Interviewer: We start with an antibody Fv against an antibiotic biosynthesis monooxygenase from Azospirillaceae.

The target: MIAQLIRLEVAPELREQALALQQVNVEQTRLEPGCRRFDFAAAKDEPGVYYVWEVFDDQAALAAHYAGAYFQAWRTWMLAQPEGKVVRTRFPIDPLWL

The starting design: VH: QVQLQESGPGLVKPSETLSLTCTVSGFSVSDSDLHWVRQAPGKGLEWLGVIIDTGVTVYNTPFTSRLTISVDTSKNQFSLKLSSVTAADTAVYYCARPFHNGKDHWGQGTLVTVSS VL: EIVLTQSPDFQSVTPKEKVTITCRASQSLGNFLHWYQQKPDQSPKLLIKHASERMSGIPSRFSGSGSGTDFTLTINSLEAEDAATYYCQQVYSAPRTFGQGTKLEIK

Folding the sequences together gives this model.
């Protein structure tokens, strides 16, 4: 299994679009055969801070996820933003109990 | 300042493995989507593949059995290996960090000739 | 696999003329199409992102339009330095793909 926790911090003017893209990304990712977990949550009392919890079967499952148009739309949009407007921090983790 | 530079042998024999390295500065290879693109002489651009921060790779369909992209974080480099080359693999090879923080960065390109 | 077909393959153009290059996709891309310029012996340079958004430092004579399957790059008053090959690229899904290119030459 391959898992990560992601913290996103999104500038106020970008939050509506980020959530719209992520809603589609979450819905479609959960349908992937190799996806075990894909959860998106807003941080309590921290506007614009979000957490993503991801668990995939293996590298092939991640490659299939990356290739999907819904993920590409999110990734391309996020990377297009000026530095500091969308801050993404990735925490690779091992799930102890699922 | 962001820079990418390709390096490697300019001449490779048929059936052998083409091996290139992209050395980057101004950013960490572990924090970016890093691409390889090639261009045969007088021809168009061909996307080869990408490696992302998780170590996941996605390759263009014709190359899935021959192409390996990898990262060396200690040297701040990423690399390309293309096995079983033929004359059709003669091209200028570019490494790139396309469209990141509102900017697009490409290496200068390096010509690799596949010839006996 | 998303195929991009550019038109024309080649055009010889007089300075100050308007030039139109088209890119047609085999499936809808939304606005996830980029335009690149490549001069001889140089790496590609991103001109237009997301169909219509001009990159910083790109002259205003360059513009992009379209969505879905039909996209256009326009050069409104061609300059001599615009002689180059132009590529569209889809960034809608992986594998990413380029059009075959359009070469512009100055008459």
């Amino acid at each position: 299994m391959i898992a990560q926790l992601i913290r996103l911090e999104v500038a106020p003017e970008l939050r509506e679009q980020a959530l719209a893209l992520q809603q589609v990304n979450v819905e479609q990712t959960r349908l992937e055969p190799g996806c075990r977990r894909f959860d998106f949550a807003a941080a309590k009392d921290e506007p614009g801070v979000y957490y993503v919890w991801e668990v995939f079967d293996d590298q092939a499952a991640l490659a299939a996820h990356y290739a999907g148009a819904y993920f590409q739309a999110w990734r391309t949009w996020m990377l297009a933003q000026p530095e500091g407007k969308v801050v993404r921090t990735r925490f690779p983790i091992d799930p102890l109990w699922l | 300042q962001v820079q990418l530079q390709e390096s490697g042998p300019g001449l490779v024999k048929p059936s052998e493995t083409l091996s290139l390295t992209c050395t980057v500065s101004g950013f960490s290879v572990s924090d970016s989507d890093l691409h390889w693109v090639r261009q045969a002489p007088g021809k168009g651009l061909e996307w080869l593949g990408v490696i992302i921060d998780t170590g996941v790779t996605v390759y263009n369909t014709p190359f899935t059995s021959r192409l390996t992209i990898s990262v060396d974080t200690s040297k701040n480099q990423f690399s390309l290996k293309l096995s079983s080359v033929t004359a059709a693999d003669t091209a200028v090879y570019y490494c790139a960090r396309p469209f990141h923080n509102g900017k697009d960065h490409w290496g200068q390109g390096t010509l690799v000739t596949v010839s006996s | 696999e998303i195929v991009l077909t550019q038109s024309p393959d080649f055009q010889s153009v007089t300075p100050k003329e308007k030039v139109t290059i088209t890119c047609r996709a085999s499936q809808s891309l939304g606005n996830f199409l980029h335009w690149y310029q490549q001069k001889p012996d140089q790496s590609p340079k991103l001109l237009i992102k997301h169909a219509s958004e001009r990159m910083s430092g790109i002259p205003s004579r360059f513009s992009g339009s379209g969505s879905g399957t039909d996209f256009t790059l326009t050069i409104n008053s061609l300059e001599a330095e615009d002689a180059a090959t132009y590529y569209c690229q889809q960034v809608y899904s992986a594998p990413r793909t380029f059009g075959q290119g359009t070469k512009l030459e100055i008459k």

How does it sit?

Designer: Mostly against the target's helices. Heavy-chain Val50, Ile52, Val56 and Val58 cover a patch formed by target Leu62, Ala63 and Tyr66. Heavy-chain Asp33 pairs with target Arg75, and heavy-chain Asp53 with target Arg75, Arg88 and Arg90. The third heavy-chain loop reaches target Leu79 and Ala80, while the light-chain loops rest on target Ala67, Ala69 and Ala73.

Numbering is sequential along each chain. All structures and outcomes come from a model's assessment of the interface, computed rather than measured.

Interviewer: Light-chain Phe32 rests on target Ala73. Does swapping phenylalanine 32 to leucine make the binder less sticky?

Designer: No, it is predicted to be about equally sticky, so the start remains the current lead. Leucine still covers target Ala73, suggesting that this contact needs no aromatic ring.

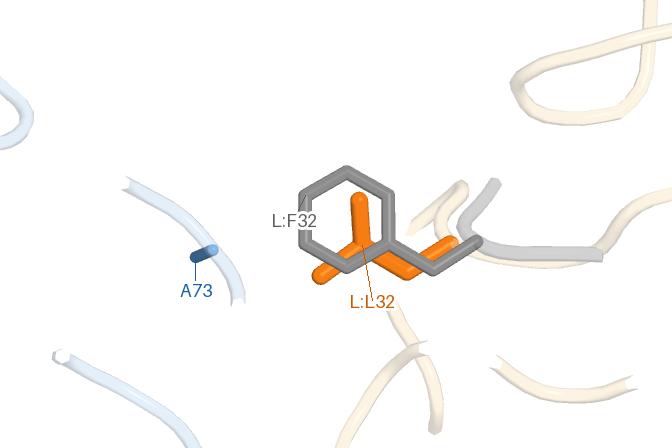
Light-chain phenylalanine 32 to leucine beside target Ala73, with the old side chain gray, the new one orange and the target blue. These views use one predicted model apiece and draw its polar contacts as dashes; the text counts only contacts that most of the models share.

Interviewer: Heavy-chain Val50 touches target Tyr66. Would valine 50 to arginine be preferred?

Designer: No, the lead is predicted to bind far better. The variant has no reliable pose, so I can only infer that a long, charged side chain fits poorly in valine's place.

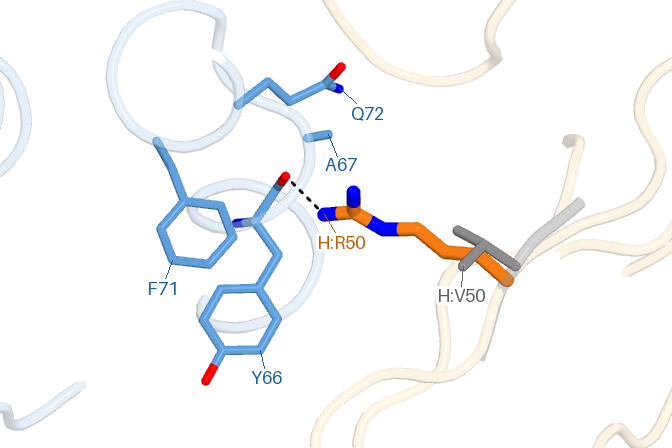
Heavy-chain valine 50 to arginine, with target Tyr66, Ala67, Phe71 and Gln72.

Interviewer: Heavy-chain Val58 touches target Ala63 and Tyr66, while heavy-chain Asn101 meets target Glu83 and the backbone of Leu79. Do valine 58 to tyrosine and asparagine 101 to glutamine together weaken binding?

Designer: Yes, predicted binding is far weaker, and both are dropped. Each adds size and might crowd the interface, but the pose is uncertain and neither swap is isolated.

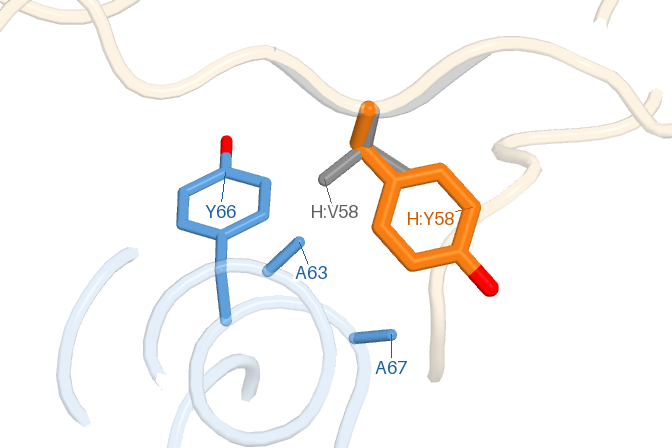
Heavy-chain valine 58 to tyrosine, laid onto the earlier pose near target Ala63, Tyr66 and Ala67.

Interviewer: Heavy-chain Phe99 lies against target Ala80. Is the binder less sticky with phenylalanine 99 to leucine?

Designer: No, it is predicted to be far stickier and becomes the current lead. Leucine keeps that contact, while heavy-chain His100 now reaches target Leu79 and heavy-chain Val56 reaches target Gln59. Heavy-chain Asp53 loses its salt bridge to target Arg75. The smaller hydrophobic side chain may let the loop settle better against the helix.

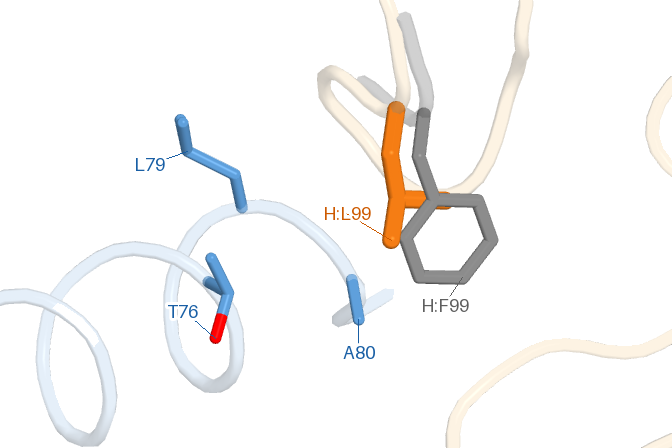
Heavy-chain phenylalanine 99 to leucine, with target Thr76, Leu79 and Ala80.

Interviewer: Heavy-chain Gly55 only grazes target Gln59. Would glycine 55 to threonine be preferred over the current lead?

Designer: No, neither is predicted to bind better, so glycine stays. The variant gains a backbone hydrogen bond with target Gln59, and contacts around target Tyr66 rearrange, apparently without net benefit.

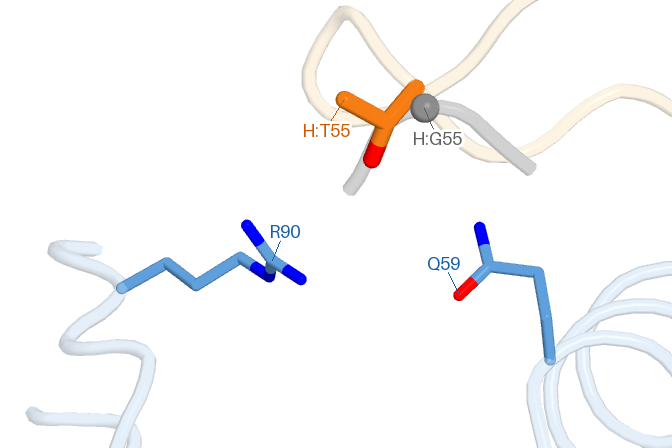
Heavy-chain glycine 55 to threonine, with target Gln59 and Arg90.

Interviewer: Heavy-chain Gly102 hydrogen-bonds, backbone to backbone, with target Leu79 and Gln81. Does glycine 102 to leucine, combined with heavy-chain glycine 55 to arginine, make a weaker binder?

Designer: Yes, far weaker in the prediction, so neither is kept. The arginine only skims target Gln59 and Arg90. The leucine touches target Gln81 and Pro82, but the backbone bonds are gone. Glycine may allow a closer approach, though this trial cannot separate the swaps.

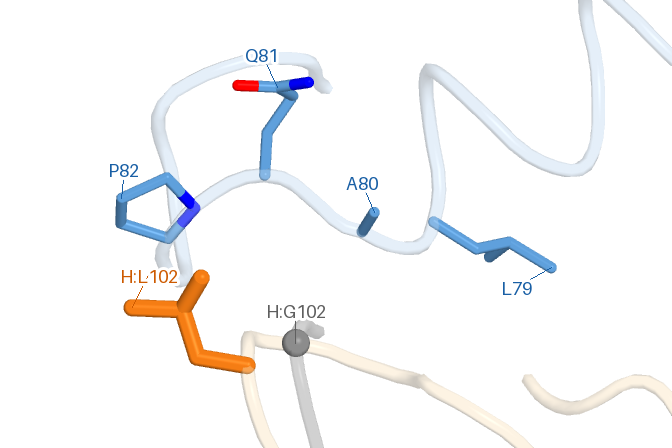
Heavy-chain glycine 102 to leucine, with target Leu79, Ala80, Gln81 and Pro82.

Interviewer: Light-chain Tyr92 rests on target Ala69. Does tyrosine 92 to tryptophan reduce stickiness?

Designer: Yes, it is predicted to be less sticky, and tyrosine stays. The larger ring still meets only target Ala69. Contacts elsewhere are both gained and lost, and don't clearly explain the decline.

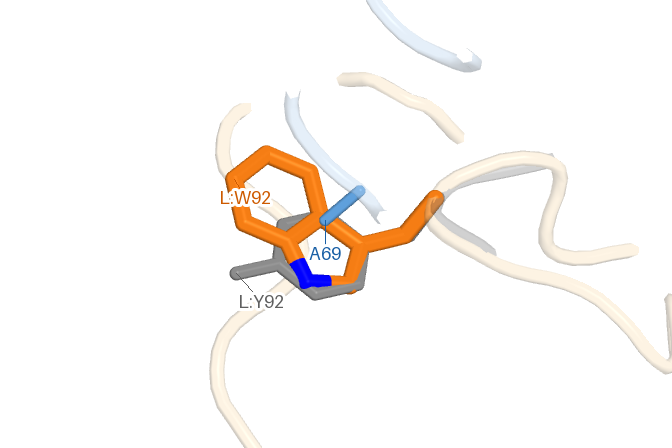
Light-chain tyrosine 92 to tryptophan beside target Ala69.

Interviewer: Heavy-chain Thr57 hardly reaches target Ala63. Would threonine 57 to serine engage the target better?

Designer: No, predicted binding is about the same, and the lead stands. Serine is similarly peripheral, so the missing methyl group probably matters little.

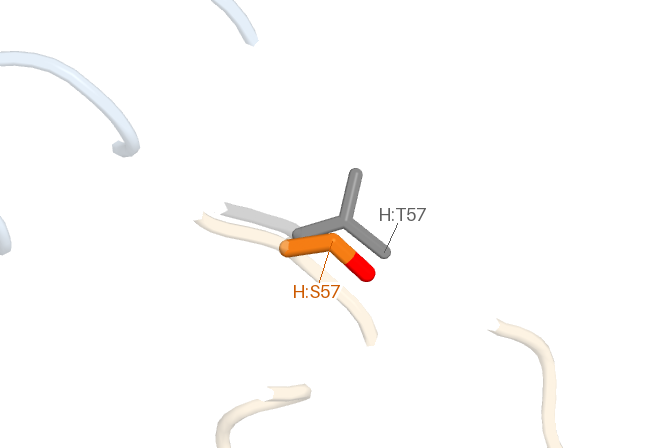
Heavy-chain threonine 57 to serine, with no target residue close enough to draw.

Interviewer: Heavy-chain Asp33 hydrogen-bonds to target Tyr66 and forms a salt bridge with target Arg75. Is binding weaker with aspartate 33 to arginine, plus heavy-chain glycine 102 to valine at that backbone contact?

Designer: Yes, it is predicted to be far weaker, with no dependable pose, and both are dropped. The arginine could repel target Arg75, and the valine could obstruct the backbone approach. Either or both may be responsible.

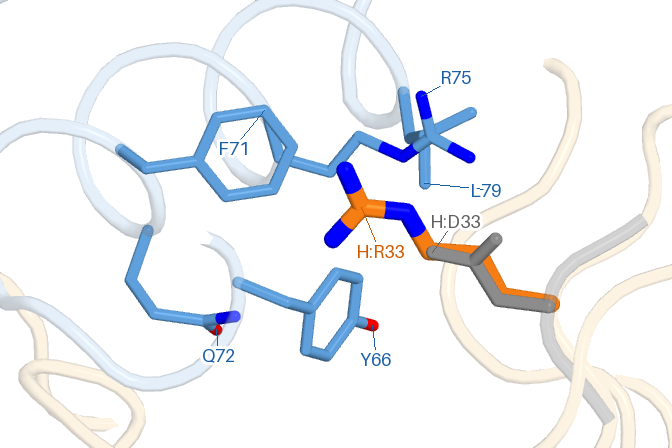
Heavy-chain aspartate 33 to arginine, laid onto the earlier pose near target Tyr66, Arg75 and Leu79.

Interviewer: Light-chain Ala94 touches target Ala67 and bonds to its backbone. Is the binder less sticky with alanine 94 to arginine alongside heavy-chain glycine 102 to leucine?

Designer: Yes, far less sticky as modelled, so the lead is unchanged. There is no trustworthy pose to interpret. Every pair that replaces heavy-chain Gly102 fares badly, which suggests that the glycine matters without proving it.

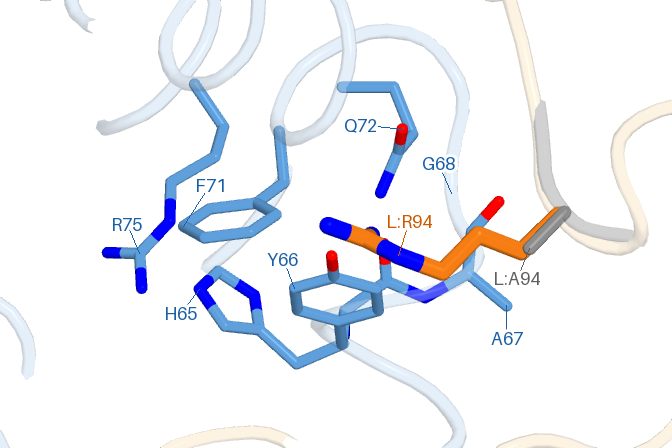
Light-chain alanine 94 to arginine, laid onto the earlier pose near target Tyr66, Ala67, Gln72 and Arg75.

Interviewer: Light-chain His50 sits against target Thr76. Would histidine 50 to tyrosine be preferred?

Designer: No, the current lead is predicted to bind far better. Yet tyrosine hydrogen-bonds to the backbone of target Thr76 and Trp77 and touches target Ala80. Its extra length may shift the fit, but the contacts don't settle the cause. New hydrogen bonds alone guarantee nothing.

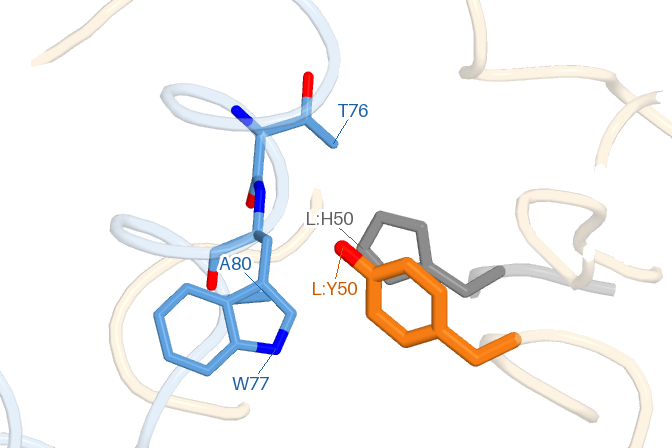
Light-chain histidine 50 to tyrosine, with target Thr76, Trp77 and Ala80.

Interviewer: Light-chain Phe32 covers target Ala73, while light-chain Met55 has no consistent target contact. Do phenylalanine 32 to glutamate and methionine 55 to leucine weaken binding?

Designer: Yes, predicted binding is far weaker, and neither is carried forward. A charge against alanine's methyl group could be costly, but the pose is unresolved and the methionine swap might act indirectly.

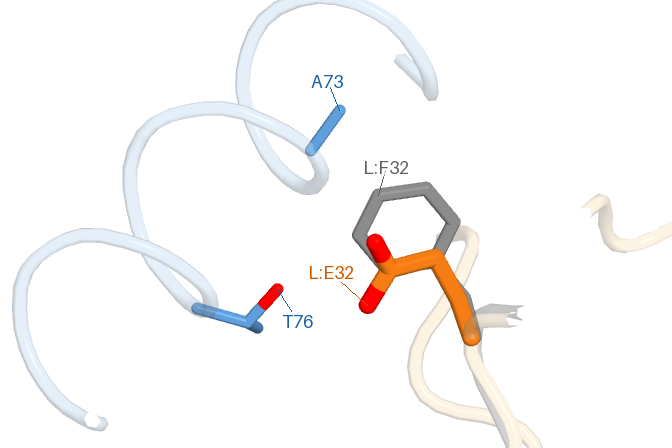
Light-chain phenylalanine 32 to glutamate, laid onto the earlier pose near target Ala73 and Thr76.

Interviewer: Back at the contact with target Ala67, does light-chain alanine 94 to leucine make the binder less sticky?

Designer: No, it is predicted to be stickier and becomes the current lead. Leucine preserves the packing and backbone bond with target Ala67 and extends to target Gln72, plausibly filling spare room. Heavy-chain Asp53 also regains target Arg75. Around target Tyr66, heavy-chain Thr54 and Val56 take over from heavy-chain Asp33 and Val50.

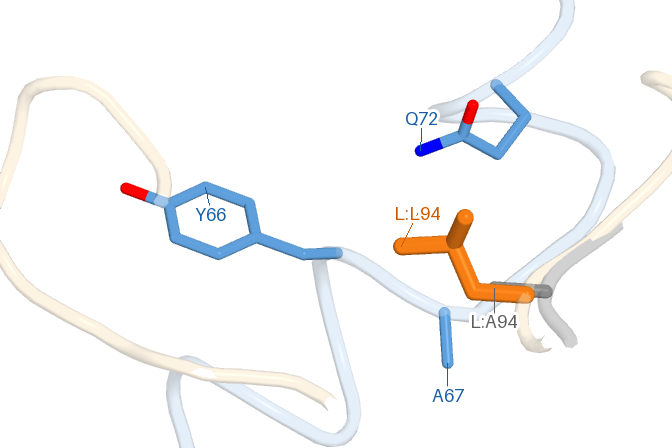
Light-chain alanine 94 to leucine, with target Tyr66, Ala67 and Gln72.

Interviewer: Light-chain Ser93 just brushes target Ala67 and Gln72. Would serine 93 to leucine be preferred?

Designer: No, the two are expected to bind about equally, so serine stays. Leucine lies against target Gly68 and Ala69, perhaps too shallow a surface to reward it.

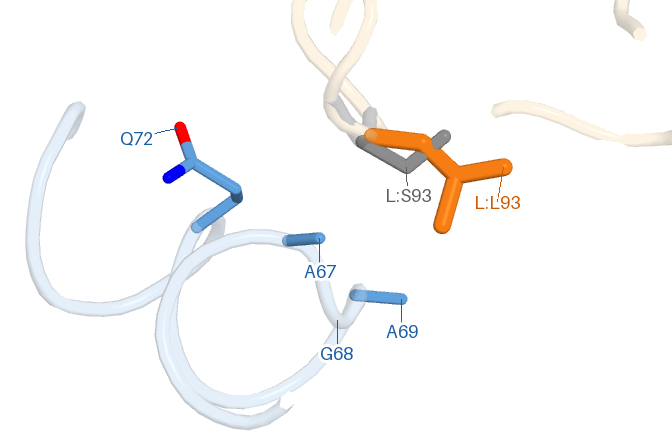
Light-chain serine 93 to leucine, with target Ala67, Gly68, Ala69 and Gln72.

Interviewer: Heavy-chain Leu99 covers target Ala80. Does leucine 99 to serine make a weaker binder?

Designer: Yes, weaker by prediction, so leucine stays. Serine scarcely reaches target Thr76, Leu79 and Ala80. Taken with the phenylalanine result, this suggests that the position suits a medium-sized hydrophobic side chain.

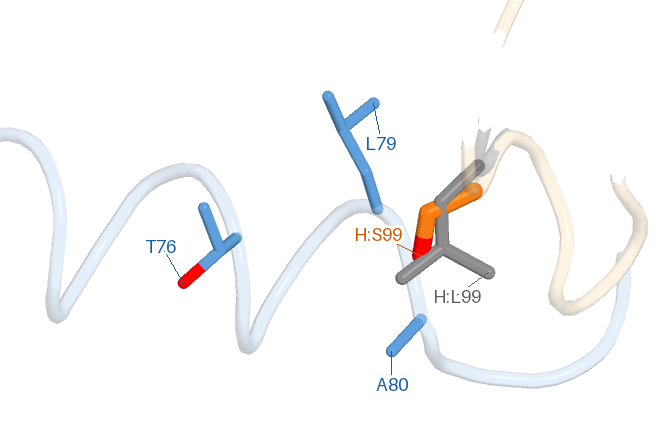
Heavy-chain leucine 99 to serine, with target Thr76, Leu79 and Ala80.

Interviewer: Heavy-chain Ile52 touches target Tyr66, and light-chain Phe32 touches target Ala73. Is the binder less sticky with isoleucine 52 to tyrosine plus phenylalanine 32 to leucine?

Designer: No, it is predicted to be stickier, and both swaps enter the current lead. The tyrosine nestles against target Tyr66, Phe71 and Arg75 and hydrogen-bonds to target Gln72, while the leucine keeps target Ala73. That leucine swap alone makes little difference in the starting design, so the tyrosine probably supplies the gain. A ring with a polar tip seems well suited to these mixed aromatic and polar neighbors.

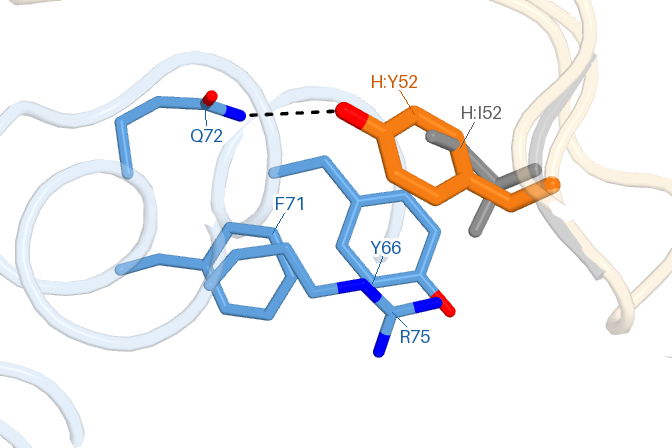
Heavy-chain isoleucine 52 to tyrosine, with target Tyr66, Phe71, Gln72 and Arg75.

Interviewer: Which design ranks best overall?

Designer: The one carrying heavy-chain Tyr52 and Leu99 with light-chain Leu32 and Leu94. It is predicted to bind far better than the start, with a confidently modelled interface.

Its sequence: VH: QVQLQESGPGLVKPSETLSLTCTVSGFSVSDSDLHWVRQAPGKGLEWLGVIYDTGVTVYNTPFTSRLTISVDTSKNQFSLKLSSVTAADTAVYYCARPLHNGKDHWGQGTLVTVSS VL: EIVLTQSPDFQSVTPKEKVTITCRASQSLGNLLHWYQQKPDQSPKLLIKHASERMSGIPSRFSGSGSGTDFTLTINSLEAEDAATYYCQQVYSLPRTFGQGTKLEIK

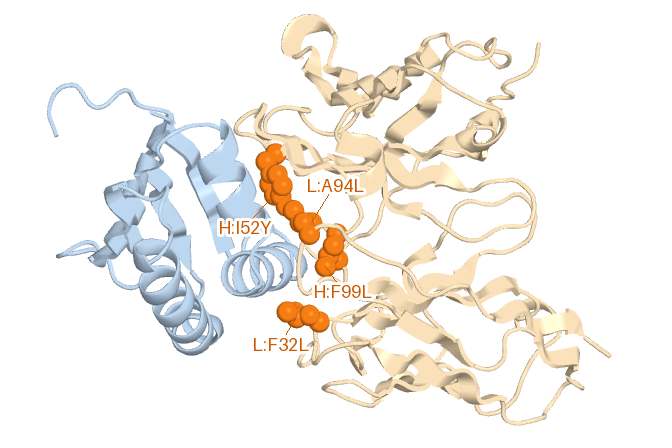
The whole final complex, with the target pale blue, the binder pale orange and side chains that differ from the start as orange spheres.

Interviewer: What does this target want from a binder?

Designer: The predictions favor well-sized nonpolar side chains along its alanine-rich helical surface. That means leucine at heavy-chain 99 against target Ala80, leucine at light-chain 94 against target Ala67 and Gln72, and leucine or phenylalanine at light-chain 32 over target Ala73. They also favor tyrosine at heavy-chain 52, beside target Tyr66 and Phe71.

The best model keeps heavy-chain Asp33 and Asp53 facing the target's arginines, heavy-chain Val56 and Val58 around target Ala63, and heavy-chain Asn101 and Gly102 bonded to the backbone at target Leu79.

The predictions argue against arginine at heavy-chain 50, phenylalanine or serine at heavy-chain 99, and larger rings at light-chain 50 and 92. Paired swaps warn, less certainly, against replacing heavy-chain Gly102, enlarging heavy-chain 58 and 101, reversing the charge at heavy-chain 33, or putting charges at light-chain 32 and 94.